The target is a RanBP2-type domain-containing protein from Pseudomonadota bacteria. The site of interest spans a helical face and a neighbouring stretch of loops and short strands, both mixing hydrophobic and charged side chains.

Target sequence: MKKLYIANDLIEARLLDSILKSHGLSSVVRNESLQGGIGELPYVEIWPEIWIKNLNDWDAAKELLSGFTKINPEEDWKCSNCQETNPGSFQTCWSCSASIDFQLSD

The starting design is a helical minibinder of 91 residues: HSLMELERRIQEIMREMGFSEEFIEAFMLAFSLAFRRRRAEMPGESEEETAKRALRSALLFMALFFPQELVEELGRRLYRAYKAWERARRQ

In silico complex, binder last:
């Protein structure tokens, strides 16, 4: 198996692992207990790691990791009908359902 | 009208729509991560604004993996739940 990613905390590690598994990829989280434990290893700087067991999954896992690291809410758009800010990938306003296409074209 | 109440309502909506517990957990982790990161970056922002931004981040993330129409329907339902929660906190 091969190390894909070193997470900043257990929440991030579990999220990425869940996503990889939901796509049928052979991920595992390592060092999970050391990150959460207070007890016996207080001075070992060991972060949670995501590993890929089946290396045939490596390229797909790297692609998903790239998407995971690129989440940016600043790419949102504002609806001209109701002024609400919407997720960037949406084609209709999550508040009023107005289409982005009709607001931008003649 | 705590953040936990909003989180519980989000999960209920996702269960009603037929999302698996695995995907619900992934969504809630994405929301939690986005919320925590935003609080660290902008500690003066209201909890309500931070929660709305975290919802947008989690939906943007889900859009990478689910059909557009499904994610947008989820987004509309979560927006309504968010607004109800936001209004309750102002009273």
């Amino acid at each position: 198996m091969k190390k894909l990613y070193i997470a900043n905390d257990l929440i991030e590690a579990r999220l990425l692992d869940s996503i990889l598994k939901s796509h049928g990829l052979s991920s595992v989280v390592r060092n999970e207990s050391l990150q959460g434990g207070i007890g016996e290893l207080p001075y070992v700087e060991i972060w949670p790691e995501i590993w890929i067991k089946n290396l045939n999954d490596w390229d797909a896992a790297k692609e998903l990791l790239s998407g995971f690291t690129k989440i940016n809410p600043e790419e949102d758009w504002k609806c001209s009908n109701c002024q609400e800010t919407n997720p960037g990938s949406f084609q209709t306003c999550w508040s009023c359902s107005a289409s982005i296409d009709f607001q931008l074209s003649d | 009208h705590s953040l936990m109440e909003l989180e519980r309502r989000i999960q209920e909506i996702m269960r009603e729509m037929g999302f698996s517990e695995e995907f619900i957990e992934a969504f809630m982790l994405a929301f939690s991560l986005a919320f925590r990161r935003r609080r660290a970056e902008m500690p003066g922002e209201s909890e309500e604004e931070t929660a709305k931004r975290a919802l947008r981040s989690a939906l943007l993330f889900m859009a990478l993996f689910f059909p557009q129409e499904l994610v947008e329907e989820l987004g509309r339902r979560l927006y309504r739940a968010y607004k109800a929660w936001e209004r309750a906190r102002r009273q």

Each variant is built on the best design so far, called the working design, and compared with it. All replacements are in the binder. Every structure and binding effect here comes from a prediction model, not a laboratory test.

How do R37E and E72Q affect predicted affinity? The binder's Arg37 forms a salt bridge with target Glu12, while its Glu72 lies against target Phe90 and hydrogen-bonds to Gln91 and Thr92.

Prediction: Affinity falls sharply, and no reliable binding pose emerges. Placing a negative charge beside Glu12 plausibly causes repulsion, though either replacement could be responsible.

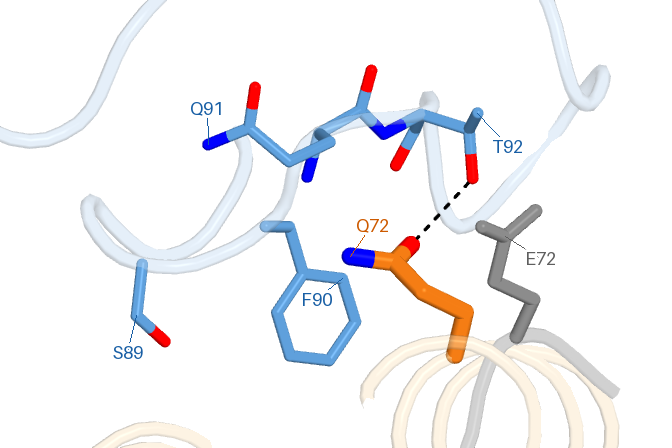
E72Q, with the old side chain in gray, the new one in orange, and target Ser89, Phe90, Gln91 and Thr92 in blue. The close-ups each come from a single predicted structure, whose polar contacts are dashed; the text follows the consensus of the predictions, so the two can differ.

Would a colleague be right that R53Y with A63H is predicted to weaken binding? In binder helix 3, Arg53 pairs with target Glu74, and Ala63 only grazes target Ser89.

Prediction: No, binding is much stronger, and this becomes the working design. Tyr53 hydrogen-bonds to Glu74 and rests on target Pro73, while His63 meets Ser89 with a hydrogen bond. Binder Ser57 and Leu60 also reach Pro73, suggesting that the pair improves the fit against these loops.

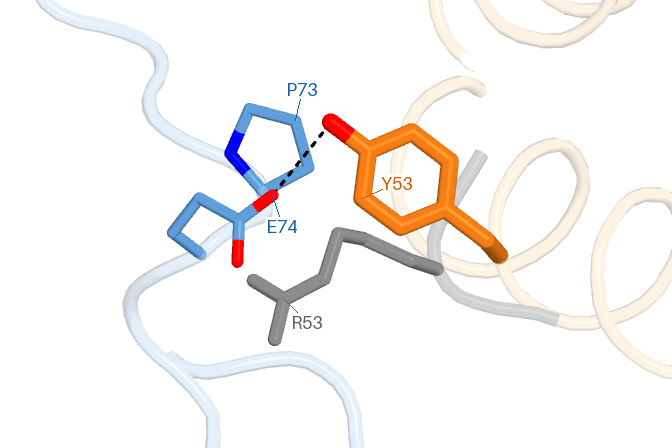
R53Y beside target Pro73 and Glu74.

True or false: R56I with L60S is expected to loosen binding? Binder Arg56 forms a salt bridge with target Asp76 and lies along Thr85, Asn86, Pro87 and Trp94. Binder Leu60 touches target Ile71, Pro73, Pro87 and Ser89.

Prediction: True, binding is weaker. Ile56 loses Asp76 and Asn86, and little Ser60 keeps only Pro73. The missing charge pair and thinner packing probably both contribute.

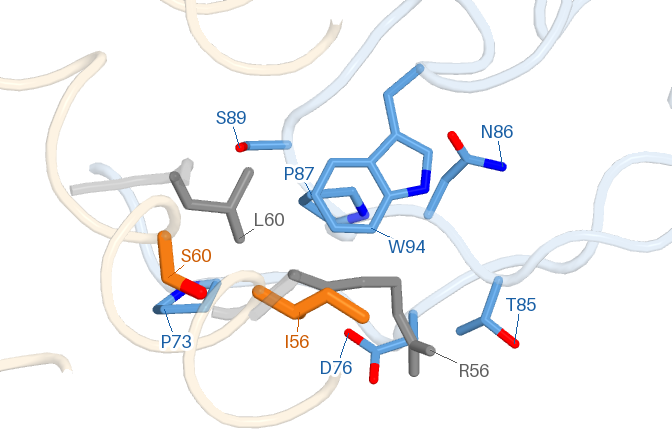
R56I and L60S among target Pro73, Asp76, Pro87, Ser89 and Trp94.

What is the verdict on F65Y with G75L? Binder Phe65 sits against target Ile19 and Ser22, and binder Gly75 is just within reach of target Phe90 and Trp94.

Prediction: Highly detrimental, with no dependable pose to inspect. Leucine may crowd the space that glycine leaves open, or tyrosine's hydroxyl may be awkward to bury.

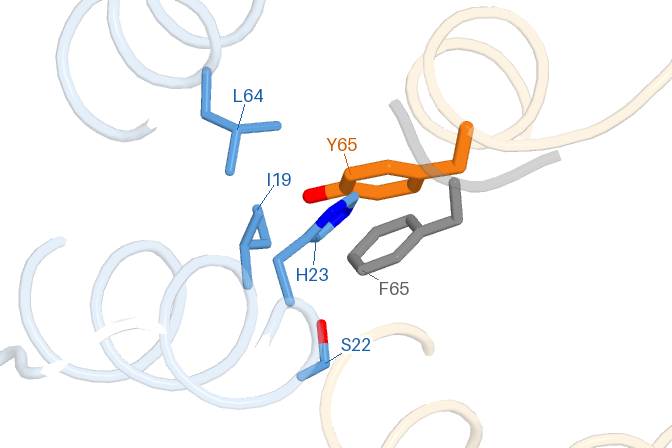
F65Y, laid onto the earlier design's pose, near target Ile19, Ser22, His23 and Leu64.

Can I order F23I with Y79N without worrying about a predicted loss of binding? Binder Phe23 touches target Ser22, while binder Tyr79 hydrogen-bonds to target Glu84 and leans on Trp94 and Ser95.

Prediction: Yes, binding should improve, and both replacements are carried forward. Ile23 makes no lasting contact and Asn79 keeps only Trp94, but binder Lys83 gains a salt bridge to Glu84 and a hydrogen bond to Ser95. Removing the tyrosine ring may let the lysine in.

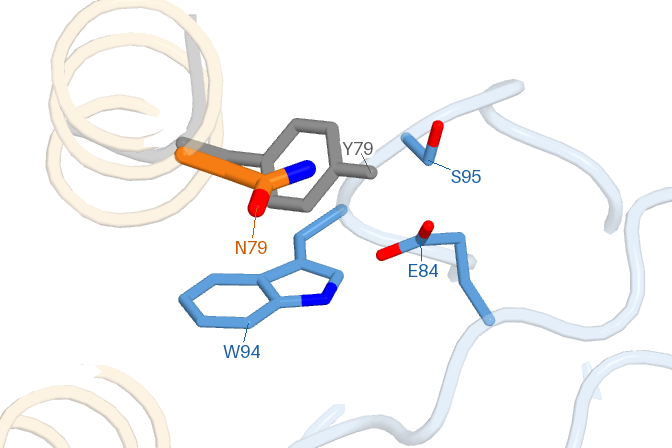
Y79N with target Glu84, Trp94 and Ser95.

What do A30F and F65V do to computed affinity? Binder Ala30 rests on target Leu15, and binder Phe65 on target Ile19 and Ser22.

Prediction: Affinity drops steeply, and the binder cannot be placed with confidence. A phenyl ring may be too large for the alanine's space against the target helix, while valine may leave a gap.

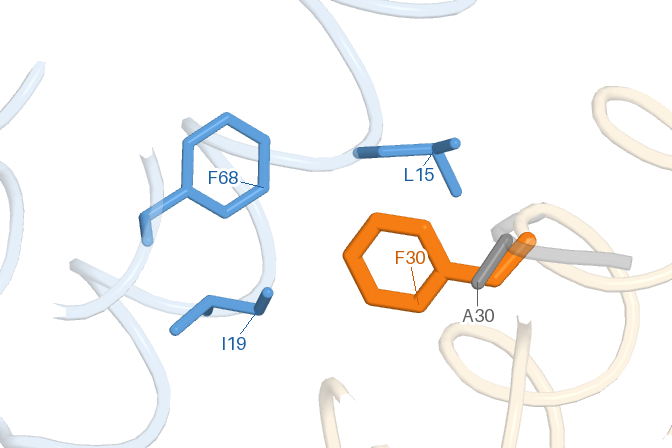
A30F near target Leu15, Ile19 and Phe68.

Is it true, as a colleague might suspect, that the A26I variant is predicted to bind more poorly? Ala26, in binder helix 2, only brushes target Leu15 and Ser18.

Prediction: No, it binds more strongly and becomes the working design. Ile26 settles against target Ser18 and Ile19, and binder Glu22 now touches target Ser22. This lone replacement earns the credit, probably because the larger hydrophobic side chain fills spare room between the helices.

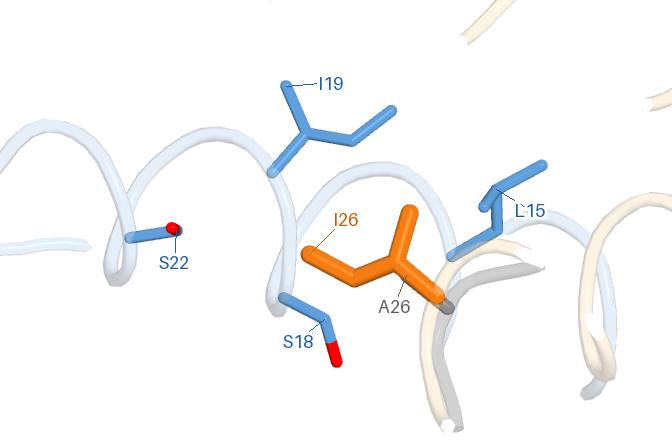
A26I facing target Leu15, Ser18, Ile19 and Ser22.

True or false: the variant with F61M and E72Y is predicted to bind less tightly? Binder Phe61 nestles among target Leu15, Phe68 and Ile71. Binder Glu72 hydrogen-bonds to the target backbone at Gln91 and Thr92, and to the Thr92 side chain.

Prediction: True, far less tightly, with no trustworthy pose. Tyrosine is unlikely to reproduce a carboxylate's hydrogen bonds, and flexible methionine may fill the hydrophobic patch less well than a ring.

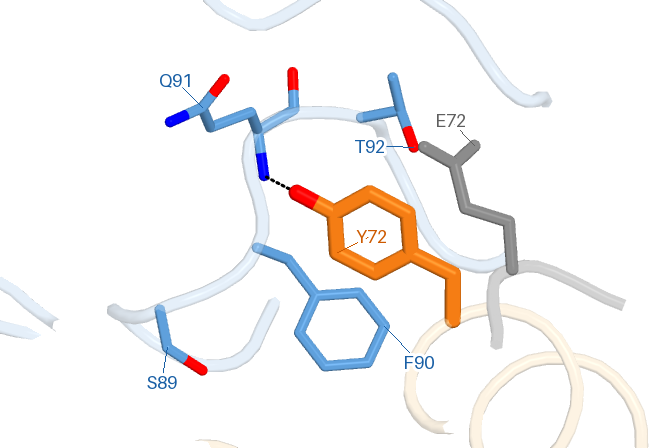
E72Y beside target Ser89, Phe90, Gln91 and Thr92.

The verdict on R38L with R56L? These binder arginines form salt bridges with target Glu74 and Asp76, respectively.

Prediction: Detrimental. Leu38 has no stable contact, while Leu56 preserves the packing around target Pro87 and Trp94 without the salt bridge. Binder Lys52 also loses its contacts. This acidic loop seems to want positive partners as well as hydrophobic bulk.

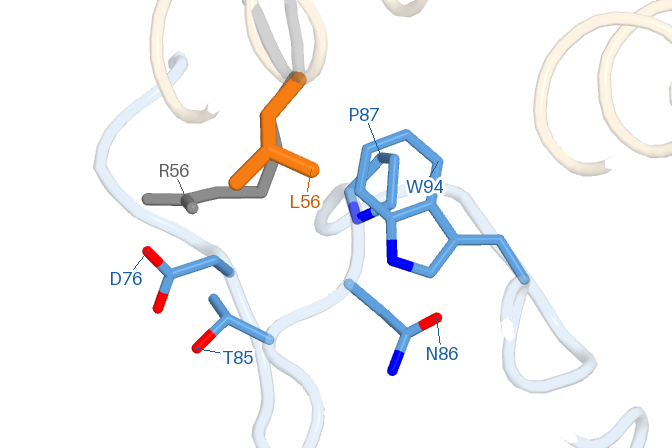
R56L with target Asp76, Thr85, Asn86, Pro87 and Trp94.

Can I order K83H without sacrificing predicted binding? Lys83, in binder helix 4, pairs with target Glu84 and hydrogen-bonds to Ser95.

Prediction: Yes, binding should hold steady. His83 makes a hydrogen bond to Glu84, which appears to be enough here. With no clear gain, the working design keeps lysine.

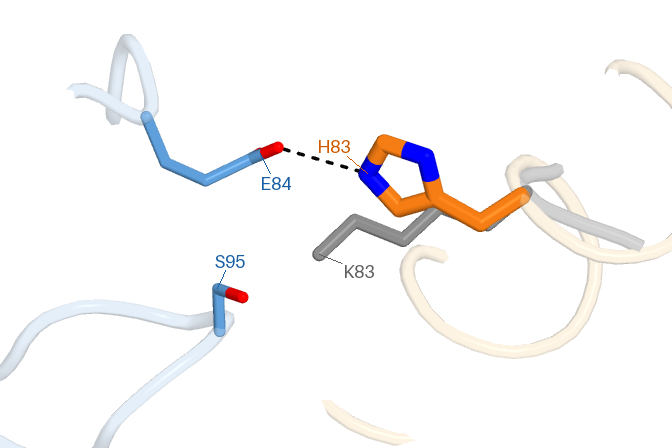
K83H near target Glu84 and Ser95.

How does modelled affinity respond to I23M with F65I? Binder Ile23 hardly reaches target Ser22, whereas binder Phe65 covers target Ile19, Ser22 and His23.

Prediction: There is no discernible effect, and neither replacement is kept. Met23 stays peripheral, Ile65 retains Ile19, and binder Leu64 picks up target Phe68. An aromatic ring at binder position 65 therefore looks dispensable.

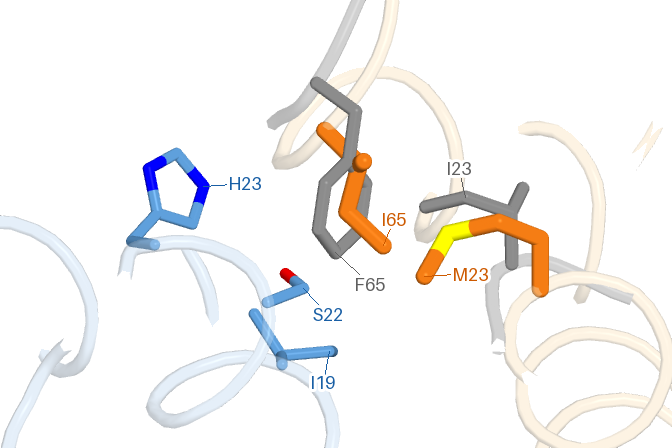
F65I and I23M with target Ile19, Ser22 and His23.

Is a colleague right to expect poorer binding from K52R with R76A? Binder Lys52 pairs with target Glu84, and both it and binder Arg76 lean on target Trp94.

Prediction: No, binding is comparable, and the working design stands. Arg52 keeps the positive charge and the lysine's contacts. Ala76 scarcely meets Trp94, suggesting that the long side chain there adds little.

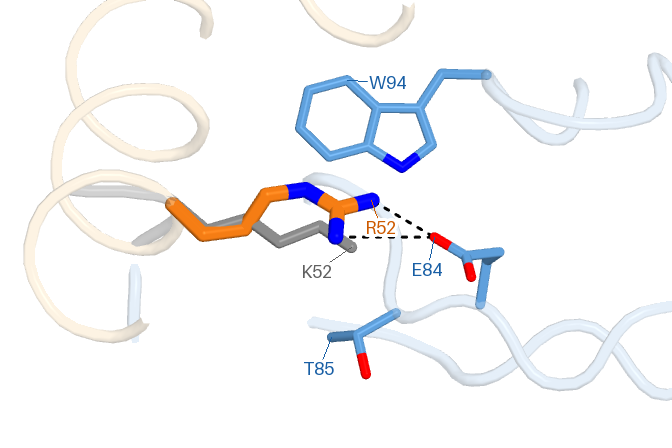
K52R beside target Glu84, Thr85 and Trp94.

True or false: E22W with R56S is expected to weaken the binder's grip? Binder Glu22 touches target Ser22, and binder Arg56 links target Asp76 with the surface around Pro87 and Trp94.

Prediction: True, by a wide margin. Trp22 makes only glancing contact. Ser56 hydrogen-bonds to Asp76 and touches Pro87 but no longer reaches Trp94, and binder Arg38 and Tyr53 lose their bonds to target Glu74. Shortening the arginine may unsettle this whole region, though the tryptophan's share is unknown.

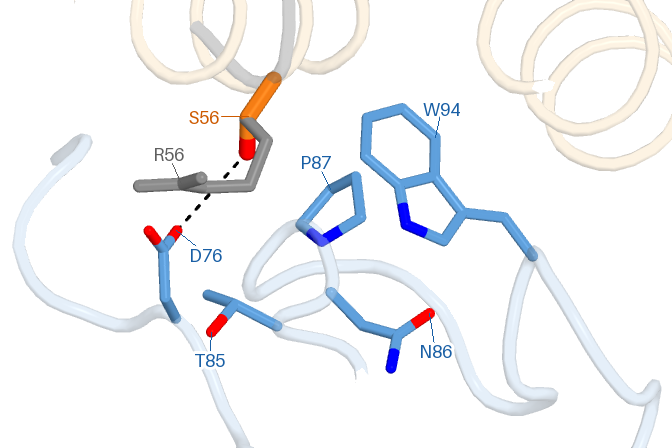
R56S among target Asp76, Thr85, Asn86, Pro87 and Trp94.

What verdict do L55M and L64E receive together? Binder Leu55 rests on target Trp94. Binder Leu64 contacts target Ile19, Gly67 and Ile71, and its backbone hydrogen-bonds to target His23.

Prediction: Strongly detrimental. Met55 still meets Trp94, but Glu64 trades the leucine's contacts for target Phe68, and salt bridges to target Asp9 and Glu74 disappear elsewhere. A charge in this hydrophobic patch is the likelier cause.

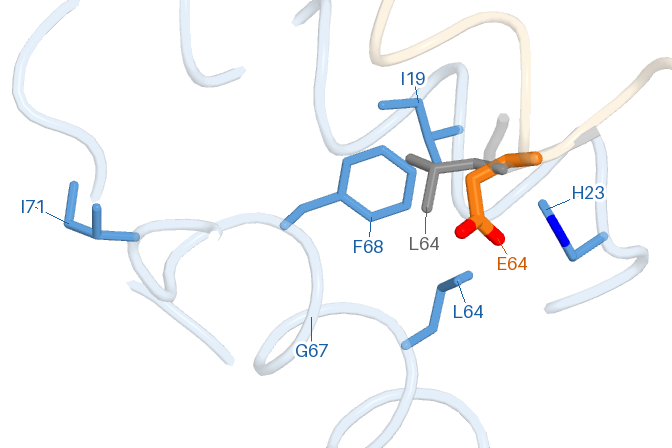
Binder L64E with target Ile19, His23, Leu64, Gly67, Phe68 and Ile71.

Can I order I26T with E72H and expect to keep binding? Binder Ile26 lies against target Ser18 and Ile19, while binder Glu72 hydrogen-bonds to target Gln91 and Thr92.

Prediction: No, binding likely drops. Thr26 hydrogen-bonds to Ser18 but loses Ile19. His72 touches target Phe90 and Gln91 without the glutamate's hydrogen bonds, and binder Gln68 releases the backbone of target Ser89. The new polar contact apparently cannot repay these losses.

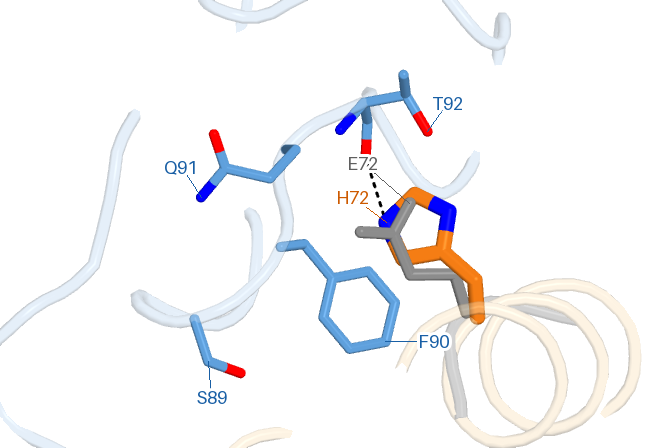
E72H next to target Ser89, Phe90, Gln91 and Thr92.

What is the effect of L29P with R36P on predicted affinity? In binder helix 2, Leu29 contacts target Arg14 and Leu15, and Arg36 contacts target Ile11.

Prediction: Affinity decreases greatly. Neither proline stays in contact, and binder Leu33 and Arg37 both lose target Glu12. Proline lacks the backbone hydrogen that a helix relies on, so helix 2 probably distorts.

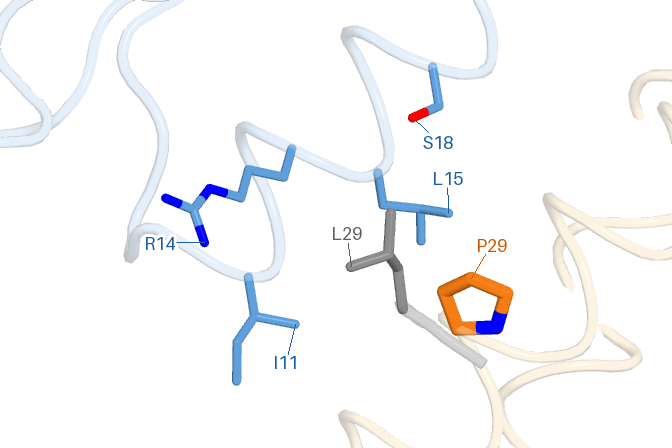
L29P near target Ile11, Arg14, Leu15 and Ser18.

The best design overall carries F23I, A26I, R53Y, A63H and Y79N. It is predicted to bind far better than the start, with a confidently modelled interface.

Final sequence: HSLMELERRIQEIMREMGFSEEIIEIFMLAFSLAFRRRRAEMPGESEEETAKYALRSALLFMHLFFPQELVEELGRRLNRAYKAWERARRQ

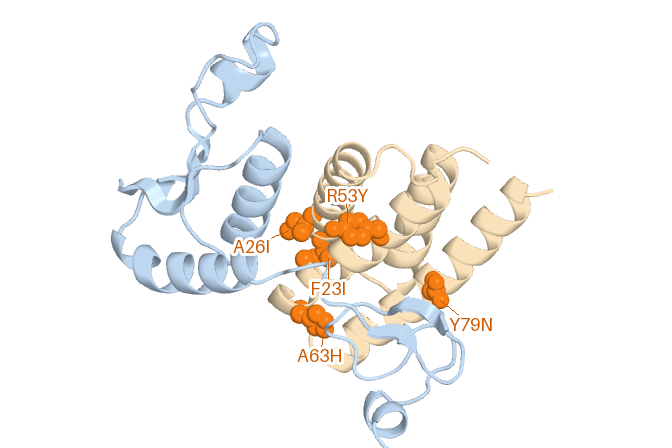
The final complex, with the target in pale blue, the binder in pale orange, and side chains that differ from the start as orange spheres.

On the target's helical face, the predictions favor hydrophobic cover for Leu15 and Ile19, supplied by binder Ile26, Leu29, a small Ala30, Phe61, Leu64 and Phe65, where isoleucine is also tolerated. Ile26 has the cleanest support, since the others are only changed in pairs.

Along the loops, they favor binder Arg37, Arg38 and Arg56 opposite the target's acidic residues, Tyr53 and His63 together for packing and hydrogen bonds, and Glu72 against the target backbone at Gln91 and Thr92. Near target Glu84 there is more freedom: lysine or arginine suits binder position 52, and lysine or histidine suits position 83 alongside the compact Asn79.

The predictions argue against prolines in binder helix 2, negative charge at binder positions 37 and 64, bulk at 30 and 75, and giving up Arg56 or Glu72, although each of these warnings rests on paired replacements.